Q: A tryptophan sits among leucines and glutamates on a helix of the target, the pentacotripeptide-repeat region of a PRORP domain-containing protein from Selaginella moellendorffii. How does the starting nanobody meet that surface?

Target: MNLGGVLADEITFTGVLTACNHLGLLAECWEFVLSMSADYHLAPAMEHYCSVVDILGRSGQLKNAEEIIRQEEEEQGSSSGAAAWRALLAASKMQKDGARAIRSARSVIRLDGGKSLPFIVSVGL

Starting nanobody: QVQLQESGGGLVQPGGSLRLSCAASGSTSSISGMGWYRQPPGKQREWVATIFRSGRAFYADSVKGRFAISRDNAKNTVYLQMNDLKPEDTAVYYCNALAGNEFSWGQGTQVTVSS

Predicted starting complex, target first:
């Protein structure tokens, strides 16, 4: 784990953010994401925001999670793939938020060329 | 739970300044960070700035050098000093708090930058 003045890379941040996600440490997770560009000159990808989305999804904060995903898409484009939308889809289904599940599923289809369509149909969307 | 109350919004000319305030009350000992988001007309809410308990502050690229976030720990209050305001800064500004594993939100205050 890189701390302070040592080198960090995307693999290091992926590991730290995964740990924050497992522990439910929202503020620490968010600060690590923000520090990627501020301290280490690394642009966060959608996969890094996925950890924040997962924490928010488990606590039922689906609107906040969706806003983070959409803001990142608007700023960076959608080249990072559908992982965060899949996380939001799963959380939306668990929390019984049908409208958000439909929106999330449409975004997954848009980003991965329909590879997830059989999954989306099987969950009744 | 944490309650948030924003103030300081209003109408201002381009190039002008405003200072927003957000006071937190309730379970404030759990707050690890406070920040500001904004929702421009017809757009989604977007992040503006966050300050953590340590005093570290982070900014969206669109406001760096023009906006400054600060906090008063004794009053559980965060401020957003907005300088060199542009029409693109027109939005409803929302205070938020990171408390425990949740985001909490205020009701929003309107900032309008127009001649």

A: Every structure and binding effect here comes from a model, with nothing measured in an assay. Numbering runs sequentially along each chain.

The binder's Phe52, in CDR2, and Leu98, in CDR3, both touch that tryptophan, target Trp30. Elsewhere in CDR2, Phe58 lies along the same helix and Arg56 pairs with target Asp39. CDR3 residues 101 to 103 gather around target Gln61, while the framework reaches the helix carrying target Glu67 and Gln71.

Q: In which direction does the binder mutation pair p.Leu98Lys+p.Phe103Leu push predicted binding?

A: Sharply downward. Leu98 originally rests against target Ala27 and Trp30, and Phe103 against target Leu26, Leu56 and Asn64. The candidate has no reliable placement. Adding charge and removing a ring may both spoil this largely nonpolar patch.

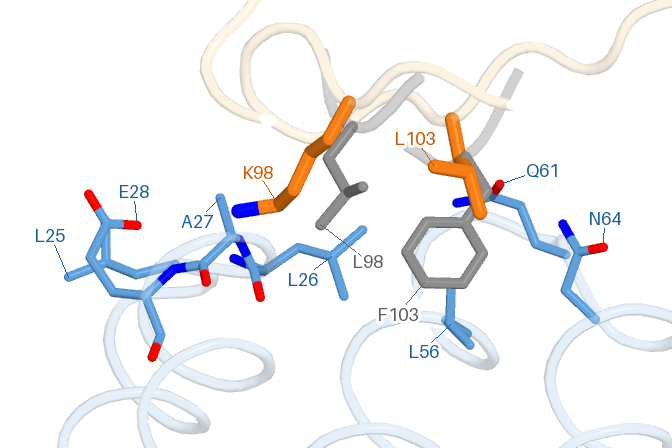
Mutations p.Leu98Lys+p.Phe103Leu overlaid on the earlier pose, with old side chains gray, new ones orange, and target residues including Leu26, Ala27 and Leu56 blue. Each close-up shows one of several predicted models, with close polar atoms joined by dashes; the description keeps to bonds found in a majority of the models.

Q: Tighter or looser binding after p.Phe58Trp+p.Leu98Val?

A: Looser, by prediction. Trp58 keeps target Leu34, Ser35 and Ala38 but loses Glu31. The shorter Val98 keeps target Ala27 and trades Trp30 for Leu26. Either change in fit could be responsible.

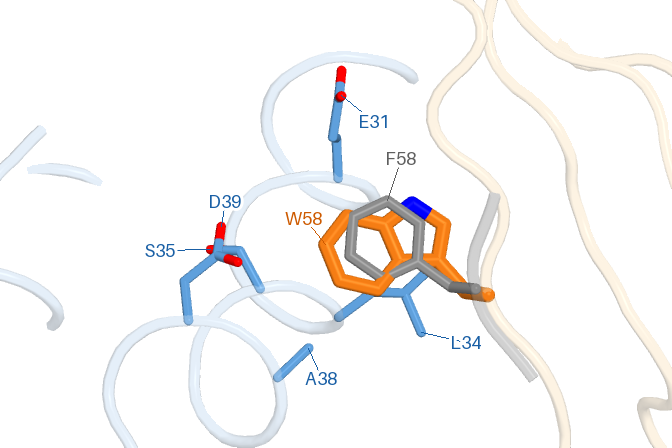
Mutation p.Phe58Trp beside target Glu31, Leu34, Ser35 and Ala38.

Q: Rate p.Glu102Pro+p.Phe103Asp: helps, hurts, or neutral?

A: It hurts predicted binding badly. Both original residues meet target Gln61, Phe103 through a backbone hydrogen bond, and no convincing complex emerges without them. Proline may distort the loop, while aspartate would bring charge to the target's leucines.

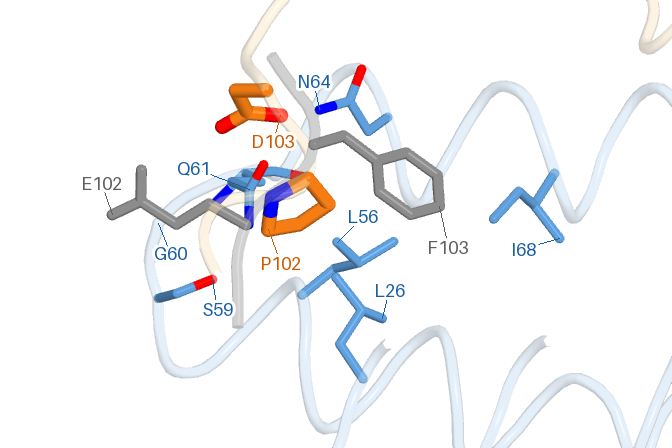
Mutations p.Glu102Pro+p.Phe103Asp on the earlier pose, with target Leu26, Leu56 and Gln61.

Q: How's binding affected by p.Phe58Arg+p.Gly100Trp?

A: Very negatively in the model, which cannot settle on a pose. Arginine replaces a ring lying on target Leu34 and Ala38, and tryptophan adds bulk where Gly100 only grazes target Leu26 and Ala27. Lost packing and crowding are both plausible.

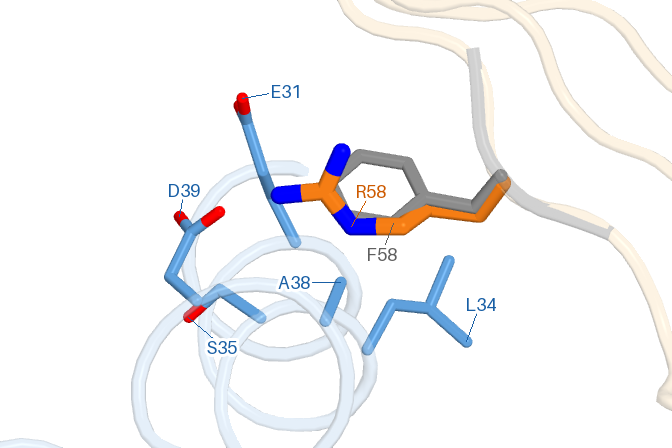
Mutation p.Phe58Arg on the earlier pose, with target Glu31, Leu34 and Ala38.

Q: Is p.Phe52His predicted to improve on the working design?

A: No, it is a large step backward. Phe52 nestles against target Trp30, Glu31 and Leu34, whereas the histidine candidate cannot be placed confidently. A smaller, more polar ring probably suits those surfaces poorly.

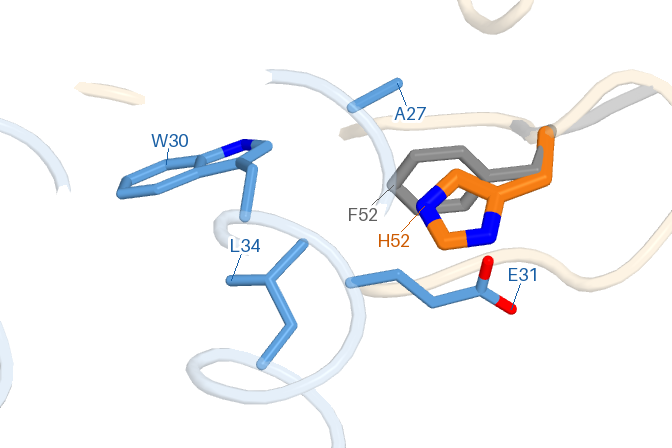
Mutation p.Phe52His on the earlier pose, with target Trp30, Glu31 and Leu34.

Q: Which way does p.Arg56Leu move binding?

A: Steeply downward, the model says, leaving no trustworthy pose. Arg56 forms a salt bridge with target Asp39, which uncharged leucine cannot do. Since this is the only mutation, that charge pair looks important.

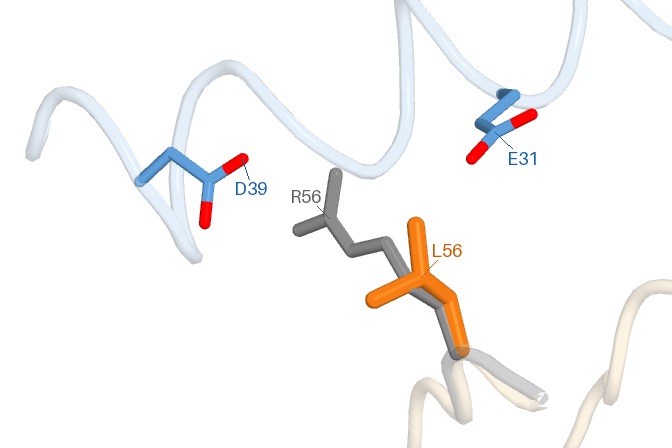
Mutation p.Arg56Leu on the earlier pose, with target Glu31 and Asp39.

Q: Tighter or looser with p.Phe52Leu+p.Phe58His?

A: Much looser, as computed. The two phenylalanines share target Glu31 and Leu34, and their replacements' contacts are uncertain. Removing one ring and making the other polar may undermine a joint packing surface.

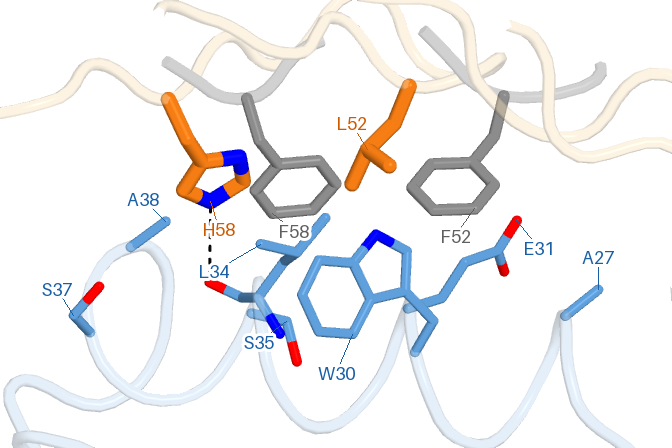
Mutations p.Phe52Leu+p.Phe58His with target Trp30, Glu31, Leu34 and Ala38.

Q: Does p.Phe52Ser help, hurt, or do neither?

A: It hurts greatly in the prediction, and no dependable arrangement appears. Small, polar serine presumably leaves bare the parts of target Trp30 and Leu34 that phenylalanine covers.

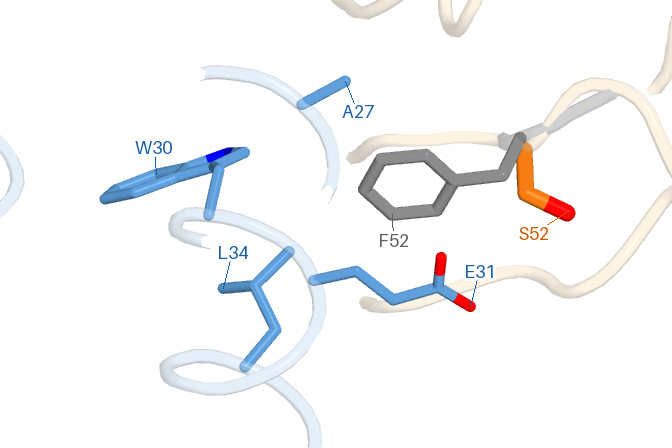
Mutation p.Phe52Ser on the earlier pose, with target Trp30, Glu31 and Leu34.

Q: Say what p.Phe52Val+p.Arg56Ser does to the interaction.

A: It loosens the modelled interaction severely, leaving the pose unresolved. The ring against target Trp30 and the charge facing target Asp39 disappear together. Both positions are sensitive on their own, so both may contribute.

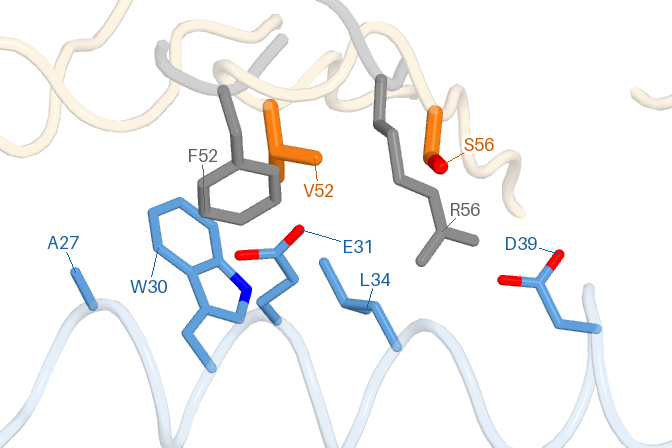
Mutations p.Phe52Val+p.Arg56Ser with target Trp30, Leu34 and Asp39.

Q: How does binding respond to p.Phe52Gly+p.Asn101Thr?

A: Very negatively, by prediction, with no credible placement. Glycine has no side chain to offer target Trp30 and Leu34. Asn101 makes a backbone hydrogen bond with target Gln61, which threonine could keep in principle, but its separate effect is unknown.

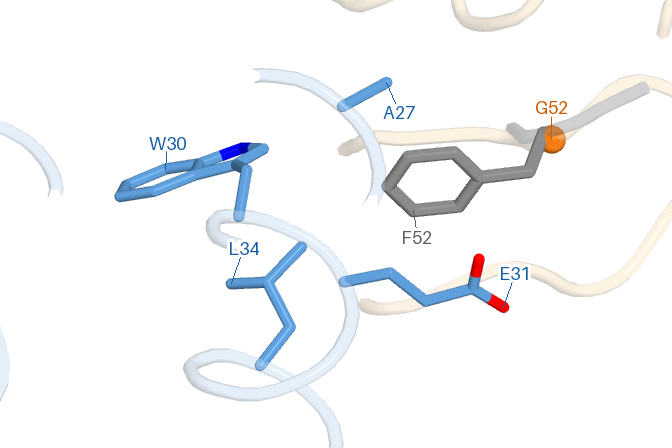
Mutation p.Phe52Gly on the earlier pose, with target Trp30, Glu31 and Leu34.

Q: Is p.Glu102Asp expected to beat the working design?

A: No, they are roughly equal. Aspartate still leans on target Gln61 and adds a hydrogen bond to it, while binder Asn101 gains one to the backbone of target Leu26. The extra bonds bring no evident advantage, so Glu102 stays.

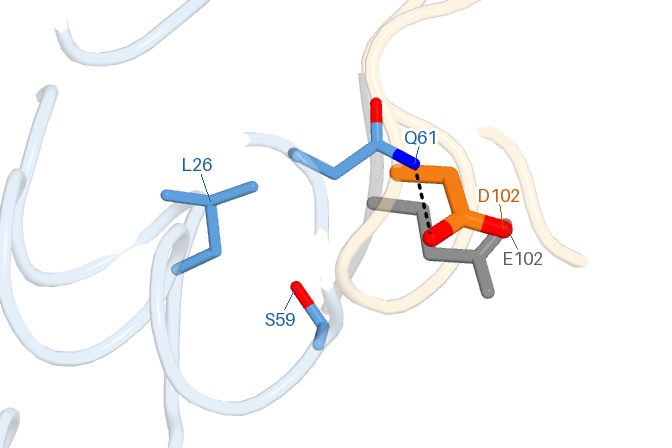
Mutation p.Glu102Asp beside target Leu26, Ser59 and Gln61.

Q: In which direction does p.Leu98Tyr push binding?

A: Far downward in the model. Leucine fits against target Ala27 and Trp30, but with tyrosine the complex becomes uncertain. Its long, rigid, hydroxyl-tipped side chain may not fit that space.

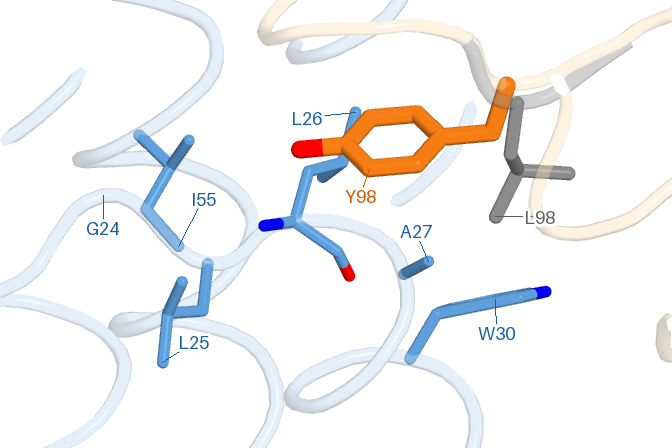
Mutation p.Leu98Tyr on the earlier pose, with target Leu26, Ala27 and Trp30.

Q: Tighter or looser after p.Glu102Arg?

A: Tighter, by prediction. Arginine preserves the packing against target Gln61 and adds a hydrogen bond to the backbone of target Ser59. Its longer side chain can donate to a carbonyl, unlike charged glutamate or aspartate, which may explain the gain. This candidate becomes the working design.

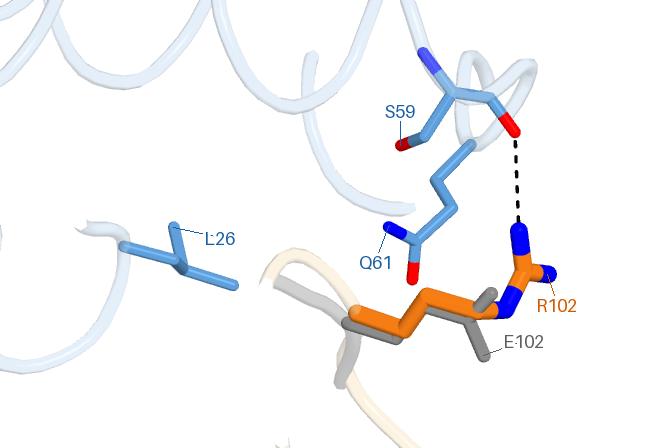
Mutation p.Glu102Arg beside target Leu26, Ser59 and Gln61.

Q: Rate p.Phe52Tyr: helps, hurts, or neutral?

A: It hurts heavily, as modelled. In the working design Phe52 touches target Ala27, Trp30, Glu31 and Leu34. Tyrosine adds only a hydroxyl, yet no reliable pose remains, suggesting little tolerance for extra length or polarity.

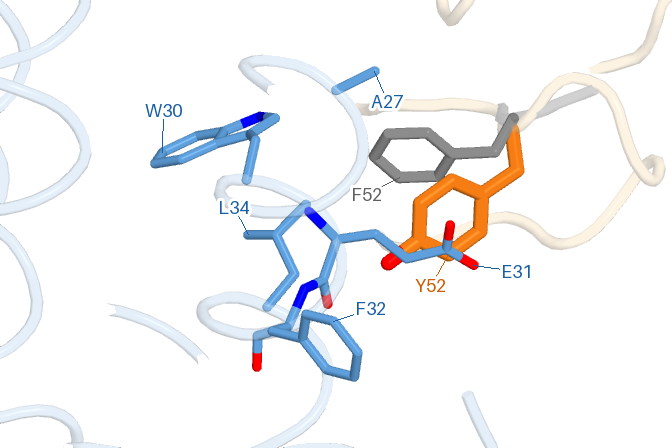
Mutation p.Phe52Tyr on the earlier pose, with target Ala27, Trp30, Glu31 and Leu34.

Q: What does p.Gly33Ser+p.Gly100Asn do to the interaction?

A: It tightens the predicted interaction, and both mutations join the working design. Position 33, in CDR1, has no persistent target contact before or after. Gly100 brushes target Leu26, while Asn100 has no steady partner on the target.

The shifts occur elsewhere. Binder Gln44, Thr50 and Leu98 gain packing against target Glu74, Leu34 and Leu26, respectively, and binder Arg45 no longer sits near the similarly charged target Lys63. Meanwhile Phe52 loses target Ala27, and Leu98 loses target Trp30. Replacing flexible glycines may steady the loops, but direct contacts don't explain the gain, and neither mutation can take sole credit.

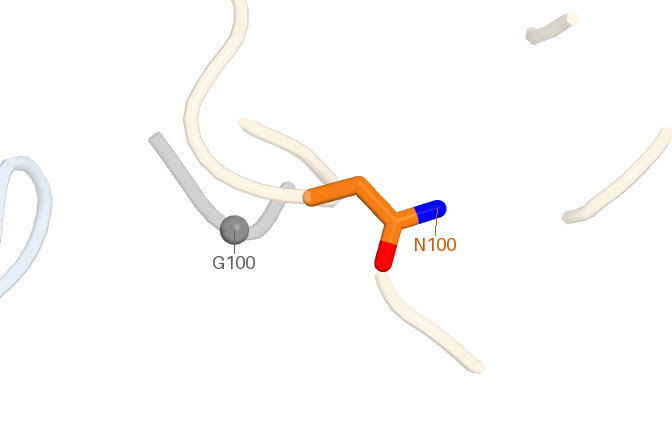
Mutation p.Gly100Asn, with no target residue near enough to draw.

Q: How's binding affected by p.Phe58Tyr+p.Phe103Glu?

A: Very negatively, says the model, which finds no convincing complex. Phe103 now lies against target Leu26, Trp30 and Leu56, probably a poor setting for glutamate's charge. The hydroxyl added at binder position 58, beside the target helix, may also cost something.

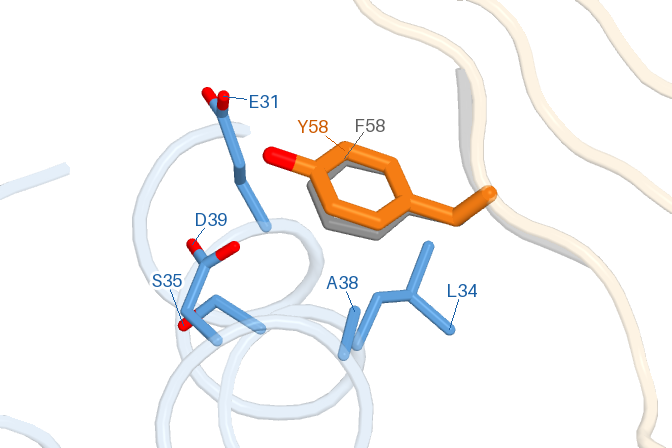
Mutation p.Phe58Tyr on the earlier pose, with target Glu31, Leu34 and Ala38.

Q: Is p.Phe58Leu a predicted improvement on the working design?

A: No, a step backward. Leucine retains target Leu34, Ser35 and Ala38 but loses Glu31, and binder Phe52 comes away from target Trp30 and Leu34. Binder Arg56 gains a salt bridge with target Glu31, and binder Arg45 meets target Gln71, without making up the difference. The ring at 58 may help seat Phe52.

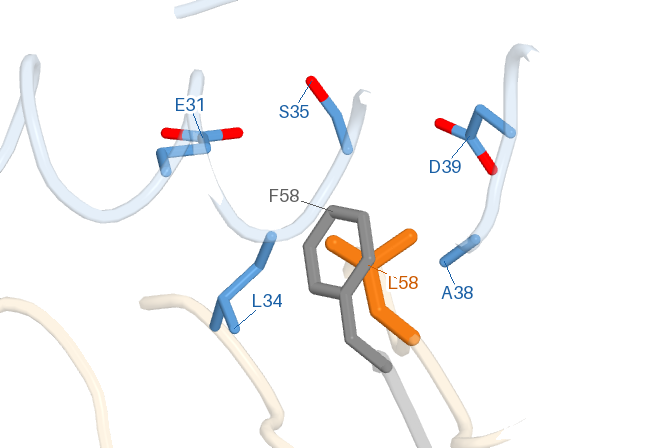
Mutation p.Phe58Leu beside target Glu31, Leu34, Ser35 and Ala38.

Q: Which design comes out best overall?

A: The one carrying p.Gly33Ser+p.Gly100Asn+p.Glu102Arg. It is predicted to bind far better than the start, with moderate confidence in its modelled interface.

Final nanobody: QVQLQESGGGLVQPGGSLRLSCAASGSTSSISSMGWYRQPPGKQREWVATIFRSGRAFYADSVKGRFAISRDNAKNTVYLQMNDLKPEDTAVYYCNALANNRFSWGQGTQVTVSS

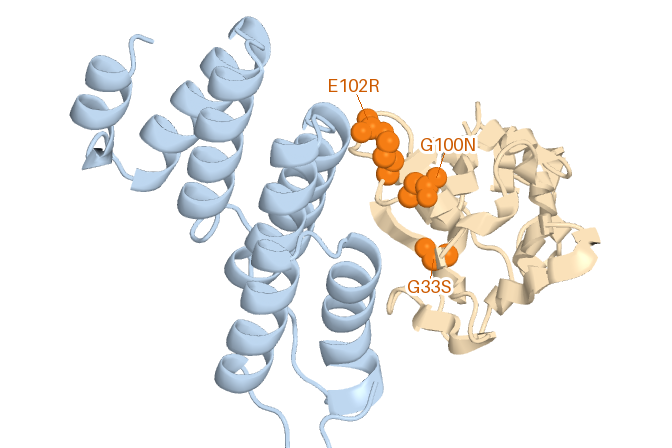
The whole final complex, with the target pale blue, the binder pale orange, and side chains differing from the start as orange spheres.

Q: What does this target want from a binder?

A: The predictions favor closely fitted nonpolar side chains around target Trp30 and Leu34. Binder position 52 prefers phenylalanine, with histidine, serine and even tyrosine each very costly. Phenylalanine also beats leucine at 58, and leucine beats tyrosine at 98. Phe103 appears well matched to target Leu26, Trp30 and Leu56, although it is never changed alone.

Around that core, the model favors arginine at 56 to pair with target Asp39, and arginine at 102 to reach the backbone of target Ser59. Binder Ser33 and Asn100 are favored as a pair, apparently indirectly.

The predictions argue against removing the charge at 56, resizing the core side chains, or putting polar or charged groups against the target's nonpolar patch.